Designing a nanobody against a Paraburkholderia winged-helix protein

The target is a ribonuclease R winged-helix domain-containing protein from Paraburkholderia: MKRDQDLLWGILAVLEASEKGDENDDSIAAALGKTHPDVSFEAIRHHLLLLDDRGLAVQHGAGNWRITDIGHNAVASNPAHVTHMHTRLNQ

The starting nanobody, numbered sequentially rather than by an antibody scheme: QVQLQESGGGLVQAGGSLRLSCVASGRSISNDVMVWFRQAPGKERKFVAAILKTATRYAESVKGRFTISRDNAKNTVHLQMNSLKPEDTAVYYCHSVDLATWRDYWGKGTQVTVSS

Predicted complex (target, then binder):
Amino acid sequence: MKRDQDLLWGILAVLEASEKGDENDDSIAAALGKTHPDVSFEAIRHHLLLLDDRGLAVQHGAGNWRITDIGHNAVASNPAHVTHMHTRLNQ
Amino acid sequence: QVQLQESGGGLVQAGGSLRLSCVASGRSISNDVMVWFRQAPGKERKFVAAILKTATRYAESVKGRFTISRDNAKNTVHLQMNSLKPEDTAVYYCHSVDLATWRDYWGKGTQVTVSS
């Protein structure tokens, strides 16, 4: 599965915007449909696993995902990549 | 040319300690996510610990025993491994993620063997 940088940042933006911890696969896919309308669920899951491998996200229960402190620091250190995604997600 | 070189592996008795180092050359790792993975024979490579700036994350199996740290002046990341168990036996790999490009860099690994 090919790595998509915008999808990695998009997933982190969705998880960071979650008000109370966990975000399930369906909610992540729905939010990303606004910015990545052609992206498959399989691609989203693959990129979630890439984030997990790097400690930026963690799976909490079946199909539920949460951003980690490392993930929050990545977003905070790269605001230009994430500000664009937050703007599109709020539309 | 970006290279990651691990060192500090070896044979140690259960209950003992080792300190792994990973020195990077060819680019600064100060803004990378630095990760340690390990791979036991016949098993998948597994996450051990990660650091970005001051934030750290540990696999549950190593919490309280292992400590990841970084020395940006030496372009180096460390893994202090205490209270080692035979199940910690693996090749340990250093991994960096460049967040500007999401490029991955991998070390060649260092063997850690914990005898009972």
């Amino acid at each position: 599965m090919k790595r998509d940088q915008d999808l990695l940042w998009g997933i982190l933006a969705v998880l960071e915007a979650s008000e109370k911890g966990d975000e399930n696969d369906d909610s992540i896919a729905a939010a990303l449909g606004k910015t990545h309308p052609d992206v498959s669920f399989e691609a989203i899951r693959h990129h979630l696993l890439l984030l997990d491998d790097r400690g930026l996200a963690v799976q909490h229960g079946a199909g539920n995902w949460r951003i980690t402190d490392i993930g929050h620091n990545a977003v905070a250190s790269n605001p230009a990549h994430v500000t664009h995604m937050h703007t599109r997600l709020n539309q | 040319q970006v290279q990651l070189q691990e060192s500090g592996g070896g044979l140690v008795q259960a209950g003992g300690s080792l300190r792994l180092s990973c020195v990077a050359s060819g680019r600064s790792i100060s803004n990378d996510v630095m990760v340690w993975f390990r791979q036991a024979p016949g098993k998948e490579r597994k996450f051990v610990a990660a650091i970005l700036k001051t934030a750290t994350r540990y696999a549950e199996s190593v919490k309280g025993r292992f400590t990841i740290s970084r020395d940006n002046a030496k372009n180096t990341v460390h893994l202090q491994m205490n209270s080692l168990k035979p199940e910690d036996t693996a090749v340990y790999y250093c991994h960096s993620v460049d967040l500007a490009t999401w490029r991955d860099y991998w070390g060649k690994g260092t063997q850690v063997t914990v005898s009972s």

All structures and outcomes here are model predictions, untested by experiment.

Step 1. The binder's Trp102, in CDR3, lies against target Gln5, Leu8, Trp9, Leu12, Leu51 and Leu56, with a backbone hydrogen bond to Arg3. What does phenylalanine in place of Trp102 do?

Result: It is predicted to impair binding greatly, and no reliable pose emerges. The smaller ring probably underfills this largely hydrophobic pocket. The starting design remains the incumbent, the best so far.

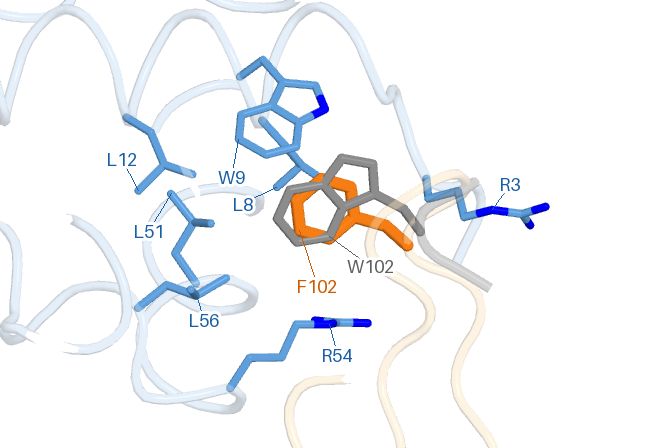
Phenylalanine (orange) in place of Trp102 (gray), with target residues including Leu8, Trp9 and Leu51 in blue. Only one of the repeated predictions is pictured each time, with dashes for its possible hydrogen bonds; the discussion ignores those that don't recur across predictions.

Step 2. In CDR2, Leu52 touches target Ile70, Asn73 and Ala74, while framework His95 meets target Arg54. What about methionine in place of Leu52 and phenylalanine in place of His95?

Result: The pair is predicted to be beneficial and is carried forward. Met52 loses Ala74 but keeps the rest, including a backbone hydrogen bond to Asn73, and Phe95 rests against Arg54. Methionine's flexibility or a better ring for arginine could be responsible.

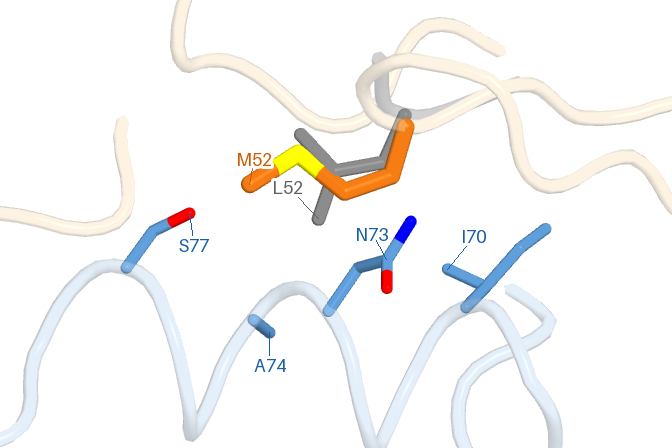
Methionine in place of Leu52, beside target Ile70, Asn73 and Ala74.

Step 3. In CDR3, Leu99 touches target Ala74, and Phe95 meets target Arg54. How does tyrosine in place of each fare?

Result: This is computed to be highly unfavorable, leaving the binder's placement uncertain. The added bulk or hydroxyl groups may fit poorly at either site.

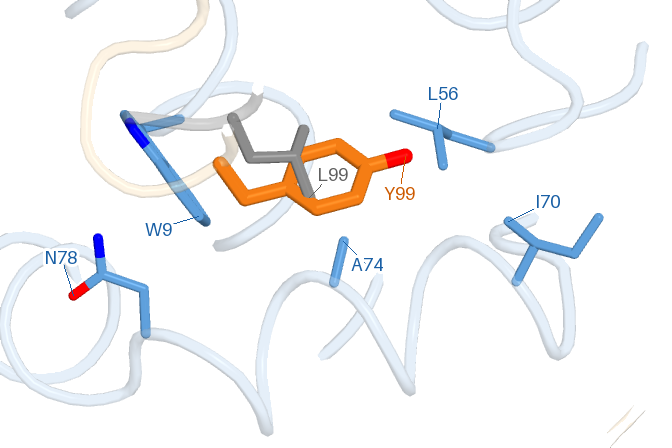
Tyrosine in place of Leu99, near target Trp9 and Ala74.

Step 4. The binder's Thr56 grazes target Ile70, and its Asp104, in CDR3, forms a salt bridge with target Arg54. What follows from serine in place of Thr56 and asparagine in place of Asp104?

Result: The substitutions are expected to hurt. Ser56 still grazes Ile70 and binder Leu99 gains target Trp9, but Asn104 offers Arg54 only a hydrogen bond. The lost charge pairing is the likelier cause.

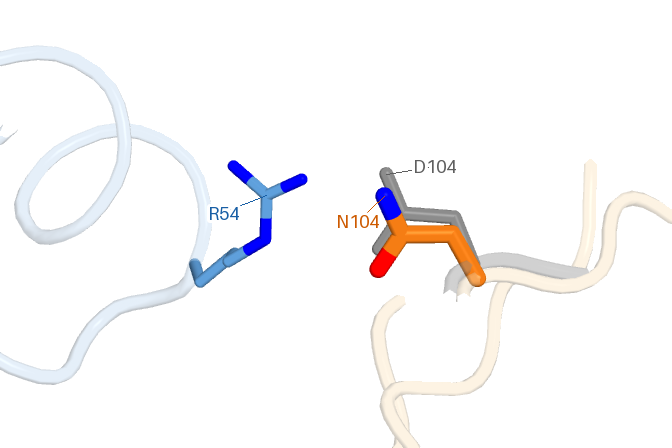
Asparagine in place of Asp104, beside target Arg54.

Step 5. The incumbent keeps Leu99 against target Ala74 and Asp104 paired with target Arg54. What about arginine in place of Leu99 and glutamine in place of Asp104?

Result: The pair is predicted to be strongly deleterious, with no dependable pose. Putting a charge on a nonpolar patch and removing the salt bridge could both contribute.

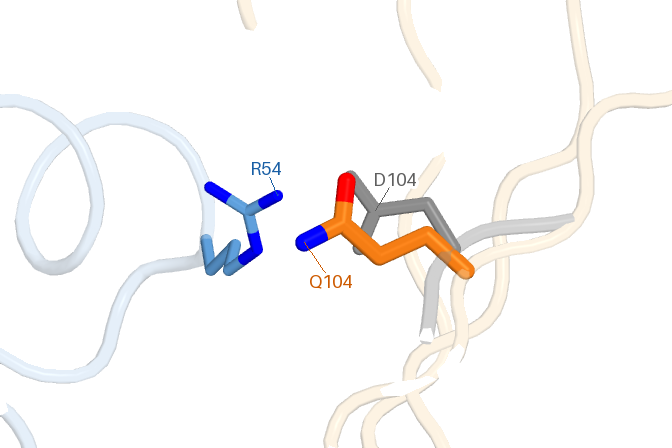
Glutamine in place of Asp104, laid onto the earlier pose beside target Arg54.

Step 6. Ala55, in CDR2, touches target Asp69 and Ile70, while Trp102 fills the target's leucine-rich pocket. What happens with valine in place of Ala55 and phenylalanine in place of Trp102?

Result: This is expected to hurt badly, and the complex cannot be modelled confidently. Phe102 did likewise alone, so little can be concluded about Val55.

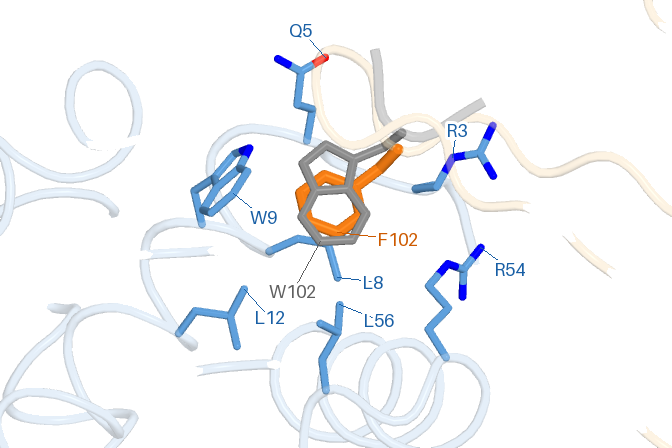
Phenylalanine in place of Trp102, among target Leu8, Trp9, Leu12 and Leu56.

Step 7. The binder's Met52 contacts target Ile70 and Asn73, and its Leu99 contacts target Ala74. How do leucine in place of Met52 and isoleucine in place of Leu99 compare?

Result: They are predicted to impair binding. Leu52 regains Ala74 and Ile99 still touches it, so the contacts do not explain the decline.

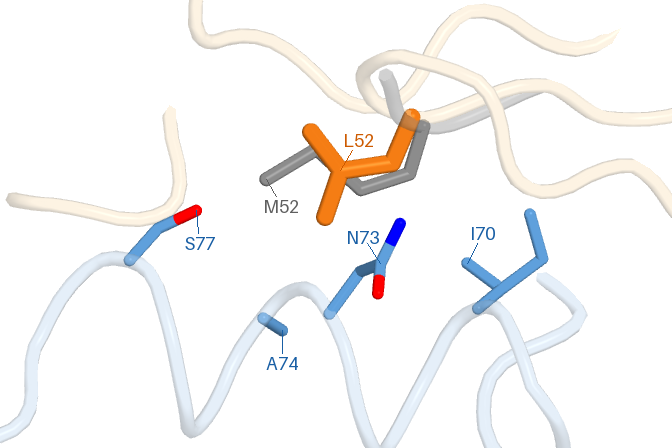
Leucine in place of Met52, beside target Ile70, Asn73 and Ala74.

Step 8. Arg57, in CDR2, lies along target Gly55, Val58 and Thr68. What does valine in place of Arg57 do?

Result: It is predicted to be about neutral, and the incumbent stands. Val57 keeps Thr68 and trades the other contacts for target Ile70, apparently an even exchange.

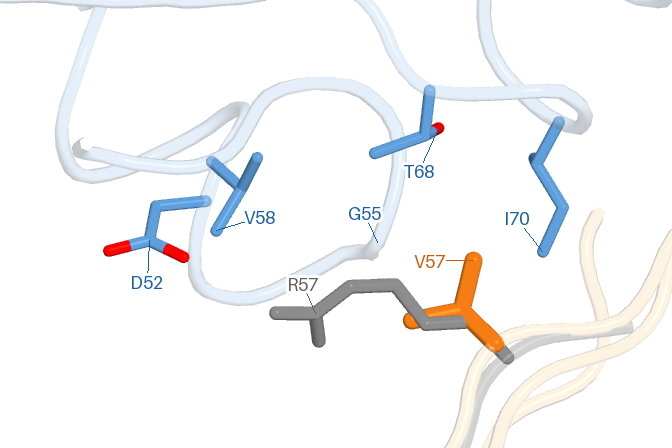
Valine in place of Arg57, near target Gly55, Val58, Thr68 and Ile70.

Step 9. Met52 sits against target Ile70 and Asn73, and Trp102 occupies the pocket around target Leu8 and Trp9. What about leucine in place of Met52 and histidine in place of Trp102?

Result: The combination is computed to be very unfavorable and yields no trustworthy pose. Histidine, smaller and more polar, probably suits the pocket poorly, though its effect is not isolated.

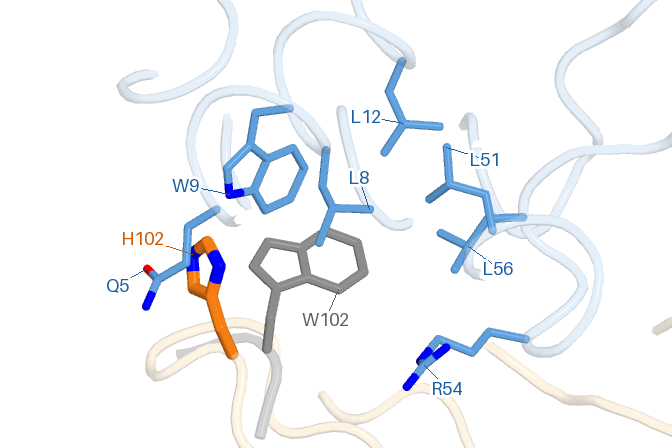
Histidine in place of Trp102, laid onto the earlier pose among target Leu8, Trp9 and Leu51.

Step 10. In CDR3, Val97 touches target Arg54, and Thr101 makes a backbone hydrogen bond to target Gln5. What comes of aspartate in place of Val97 and glutamine in place of Thr101?

Result: The pair is predicted to be deleterious, although Asp97 forms a salt bridge with Arg54, binder Trp102 also reaches that arginine, and Gln101 keeps the backbone bond. Binder Val33 loses target Ile70. Burying a carboxylate may cost more than the new bridge repays.

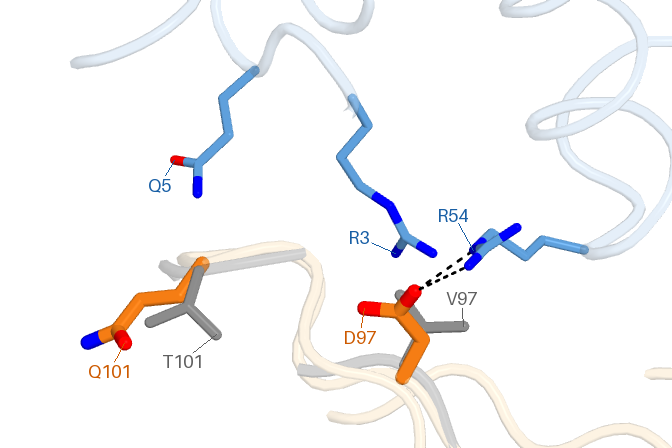
Aspartate in place of Val97 and glutamine in place of Thr101, with target Arg3, Gln5 and Arg54.

Step 11. Ala100, in CDR3, only brushes target Gln5. What does proline in place of Ala100 do?

Result: Proline is predicted to improve binding and joins the incumbent. It nestles against target Trp9 and His81, with a backbone hydrogen bond to Trp9, which binder Leu99 now touches too. Its ring may both add surface and stiffen the loop in a useful shape.

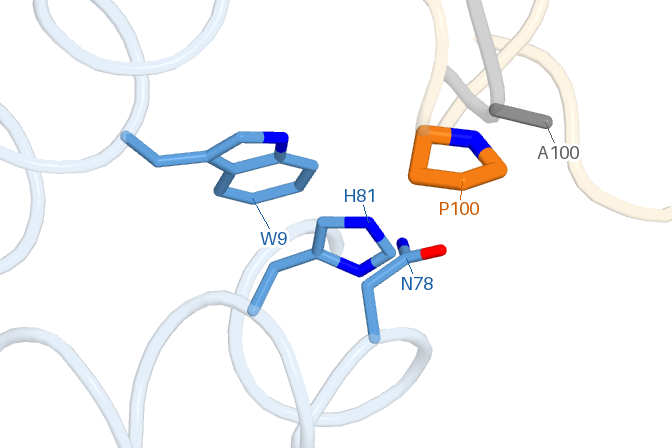
Proline in place of Ala100, beside target Trp9, Asn78 and His81.

Step 12. In CDR2, Lys53 skims target Asn73 and Ser77, while Arg57 contacts target Gly55, Val58 and Thr68. What about methionine in place of Lys53 and valine in place of Arg57?

Result: Together they are expected to help, and both are kept. Met53 settles on Asn73, and Val57 on target Thr68 and Ile70. Binder Phe37 and Trp102 gain target Asp53 and Arg54, respectively. Since Val57 alone was neutral earlier, the gain likely comes from Met53's closer fit or from the combination.

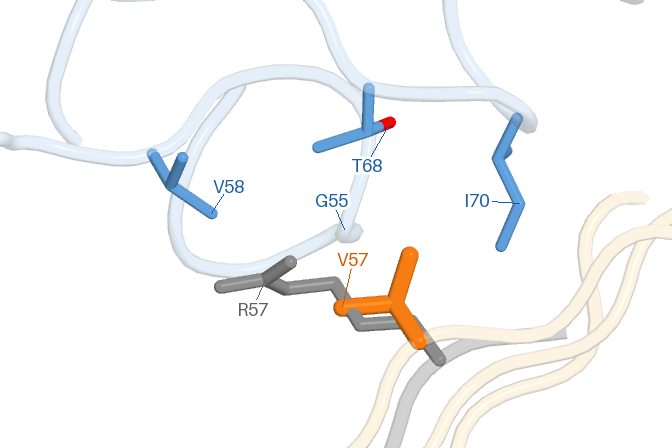
Valine in place of Arg57, with target Gly55, Val58, Thr68 and Ile70.

Step 13. Val35, in CDR1, rests on target Arg54, and Ile51, in CDR2, scarcely reaches target Ile70. How do serine in place of Val35 and phenylalanine in place of Ile51 fare?

Result: They are predicted to impair binding severely. Ser35 hardly meets Arg54, Phe51 remains marginal, and binder Phe37 loses target Asp53. Thinner packing around Arg54, or crowding within the nanobody, may be responsible.

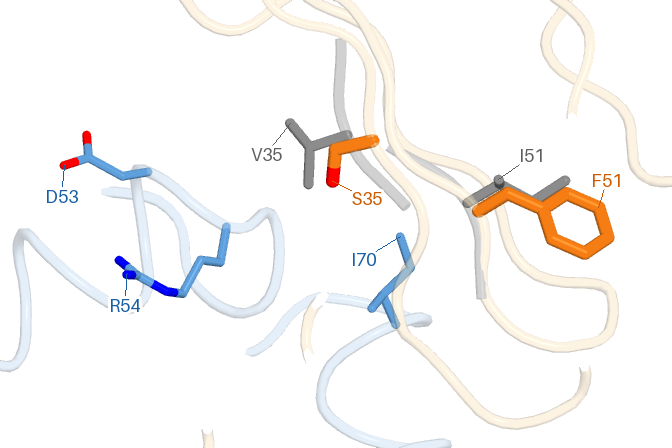
Serine in place of Val35 and phenylalanine in place of Ile51, with target Asp53, Arg54 and Ile70.

Step 14. The binder's Val33, in CDR1, touches target Ile70, and its Ala55 touches target Asp69 and Ile70. What happens with threonine in place of Val33 and serine in place of Ala55?

Result: The change is computed to be strongly unfavorable, with no clear binding pose. Hydroxyl groups beside nonpolar Ile70 may give up water without finding new partners.

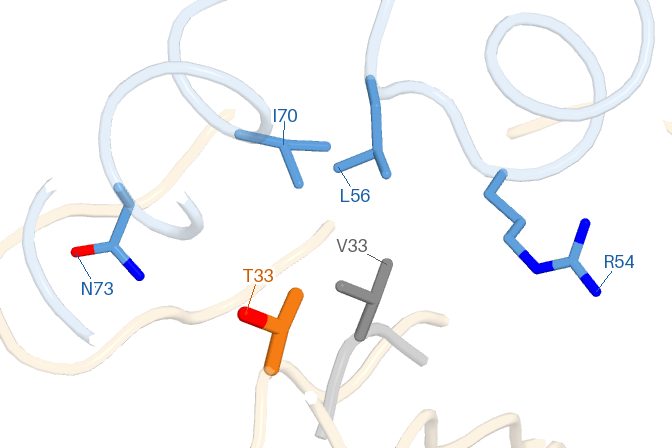
Threonine in place of Val33, near target Leu56 and Ile70.

Step 15. Neither Asp98 nor Arg103, both in CDR3, touches the target consistently. What about glutamate in place of Asp98 and aspartate in place of Arg103?

Result: The pair is computed to be favorable and enters the incumbent. Glu98 has no lasting contact and Asp103 only grazes target Arg3, so contacts explain little. A more negative loop may complement target Arg3 and Arg54.

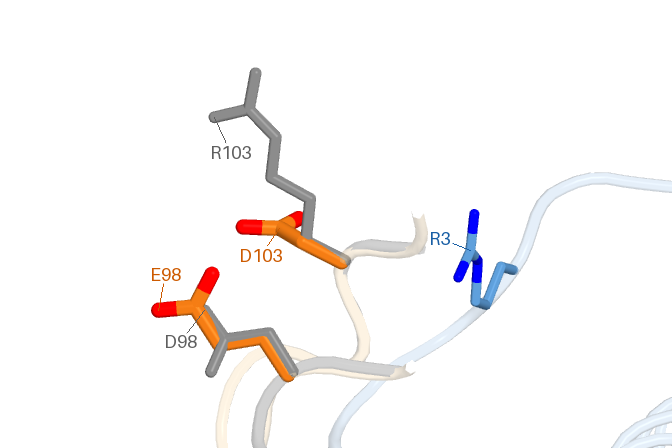
Glutamate in place of Asp98 and aspartate in place of Arg103, with target Arg3.

Step 16. Met52 now touches target Ile70, Asn73 and Ala74, with its backbone bond to Asn73. What does valine in place of Met52 do?

Result: It is expected to hurt greatly. Val52 keeps the bond but loses Ala74, while binder Val33, Val35 and Phe37 lose target Ile70, Arg54 and Asp53, respectively. The short, branched side chain may shift how the whole face sits.

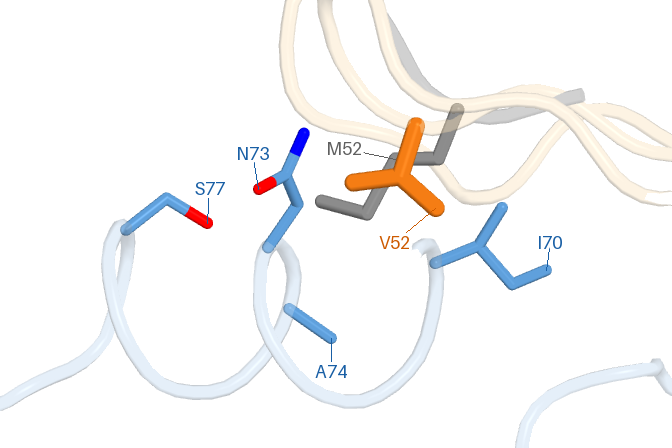
Valine in place of Met52, beside target Ile70, Asn73 and Ala74.

Step 17. Leu99 lies against target Trp9 and Ala74, and Trp102 fills the target's hydrophobic pocket. What follows from serine in place of Leu99 and tyrosine in place of Trp102?

Result: These are predicted to be highly deleterious, and no convincing pose is found. Both remove nonpolar surface near Trp9, a plausible cause.

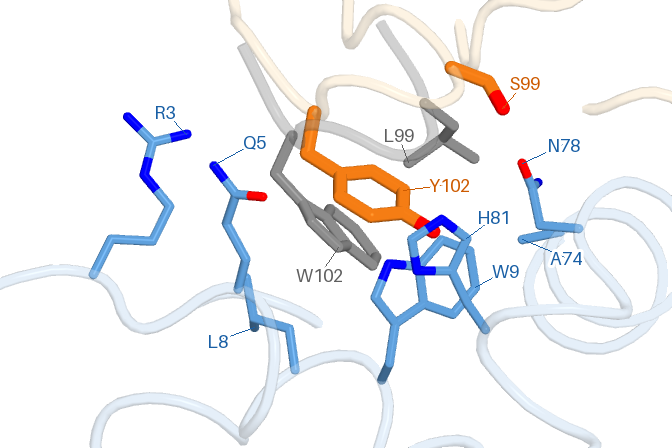
Serine in place of Leu99 and tyrosine in place of Trp102, laid onto the earlier pose near target Leu8, Trp9 and Ala74.

The best design is the incumbent from step 15, carrying Met52, Met53, Val57, Phe95, Glu98, Pro100 and Asp103. It has a confidently modelled interface and is predicted to bind far better than the start: QVQLQESGGGLVQAGGSLRLSCVASGRSISNDVMVWFRQAPGKERKFVAAIMMTATVYAESVKGRFTISRDNAKNTVHLQMNSLKPEDTAVYYCFSVELPTWDDYWGKGTQVTVSS

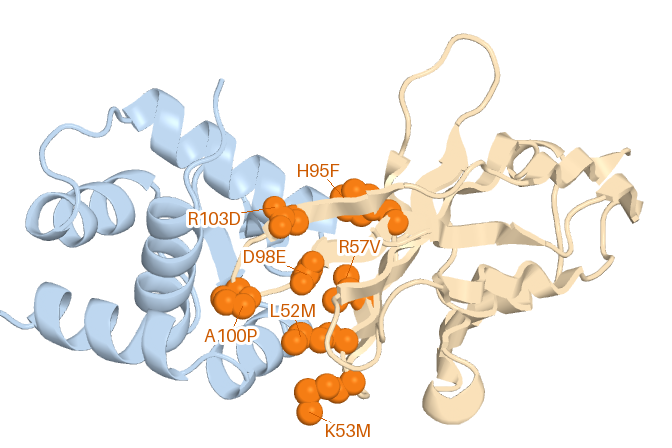
The final complex, with the target pale blue, the binder pale orange and the substituted side chains as orange spheres.

The predictions favor tryptophan at binder position 102, filling the pocket of target Leu8, Trp9, Leu12, Leu51 and Leu56; every design with a smaller ring there fares far worse. Nearby, they favor Pro100 and retaining Leu99 against target Trp9. Around target Arg54, the preferred arrangement is nonpolar packing from Val35, Phe95 and Val97, plus a salt bridge from Asp104. Along the target helix bearing Ile70 and Asn73, it is flexible methionines at 52 and 53 with small nonpolar Val33 and Ala55, while position 57 accepts arginine or valine. A more acidic CDR3 edge also appears useful.

The predictions argue against shrinking Trp102 or shortening Met52 to valine. Less certainly, because these substitutions come only in pairs, they disfavor neutralizing Asp104, replacing Leu99, and putting polar groups at binder positions 33, 35, 55 and 97.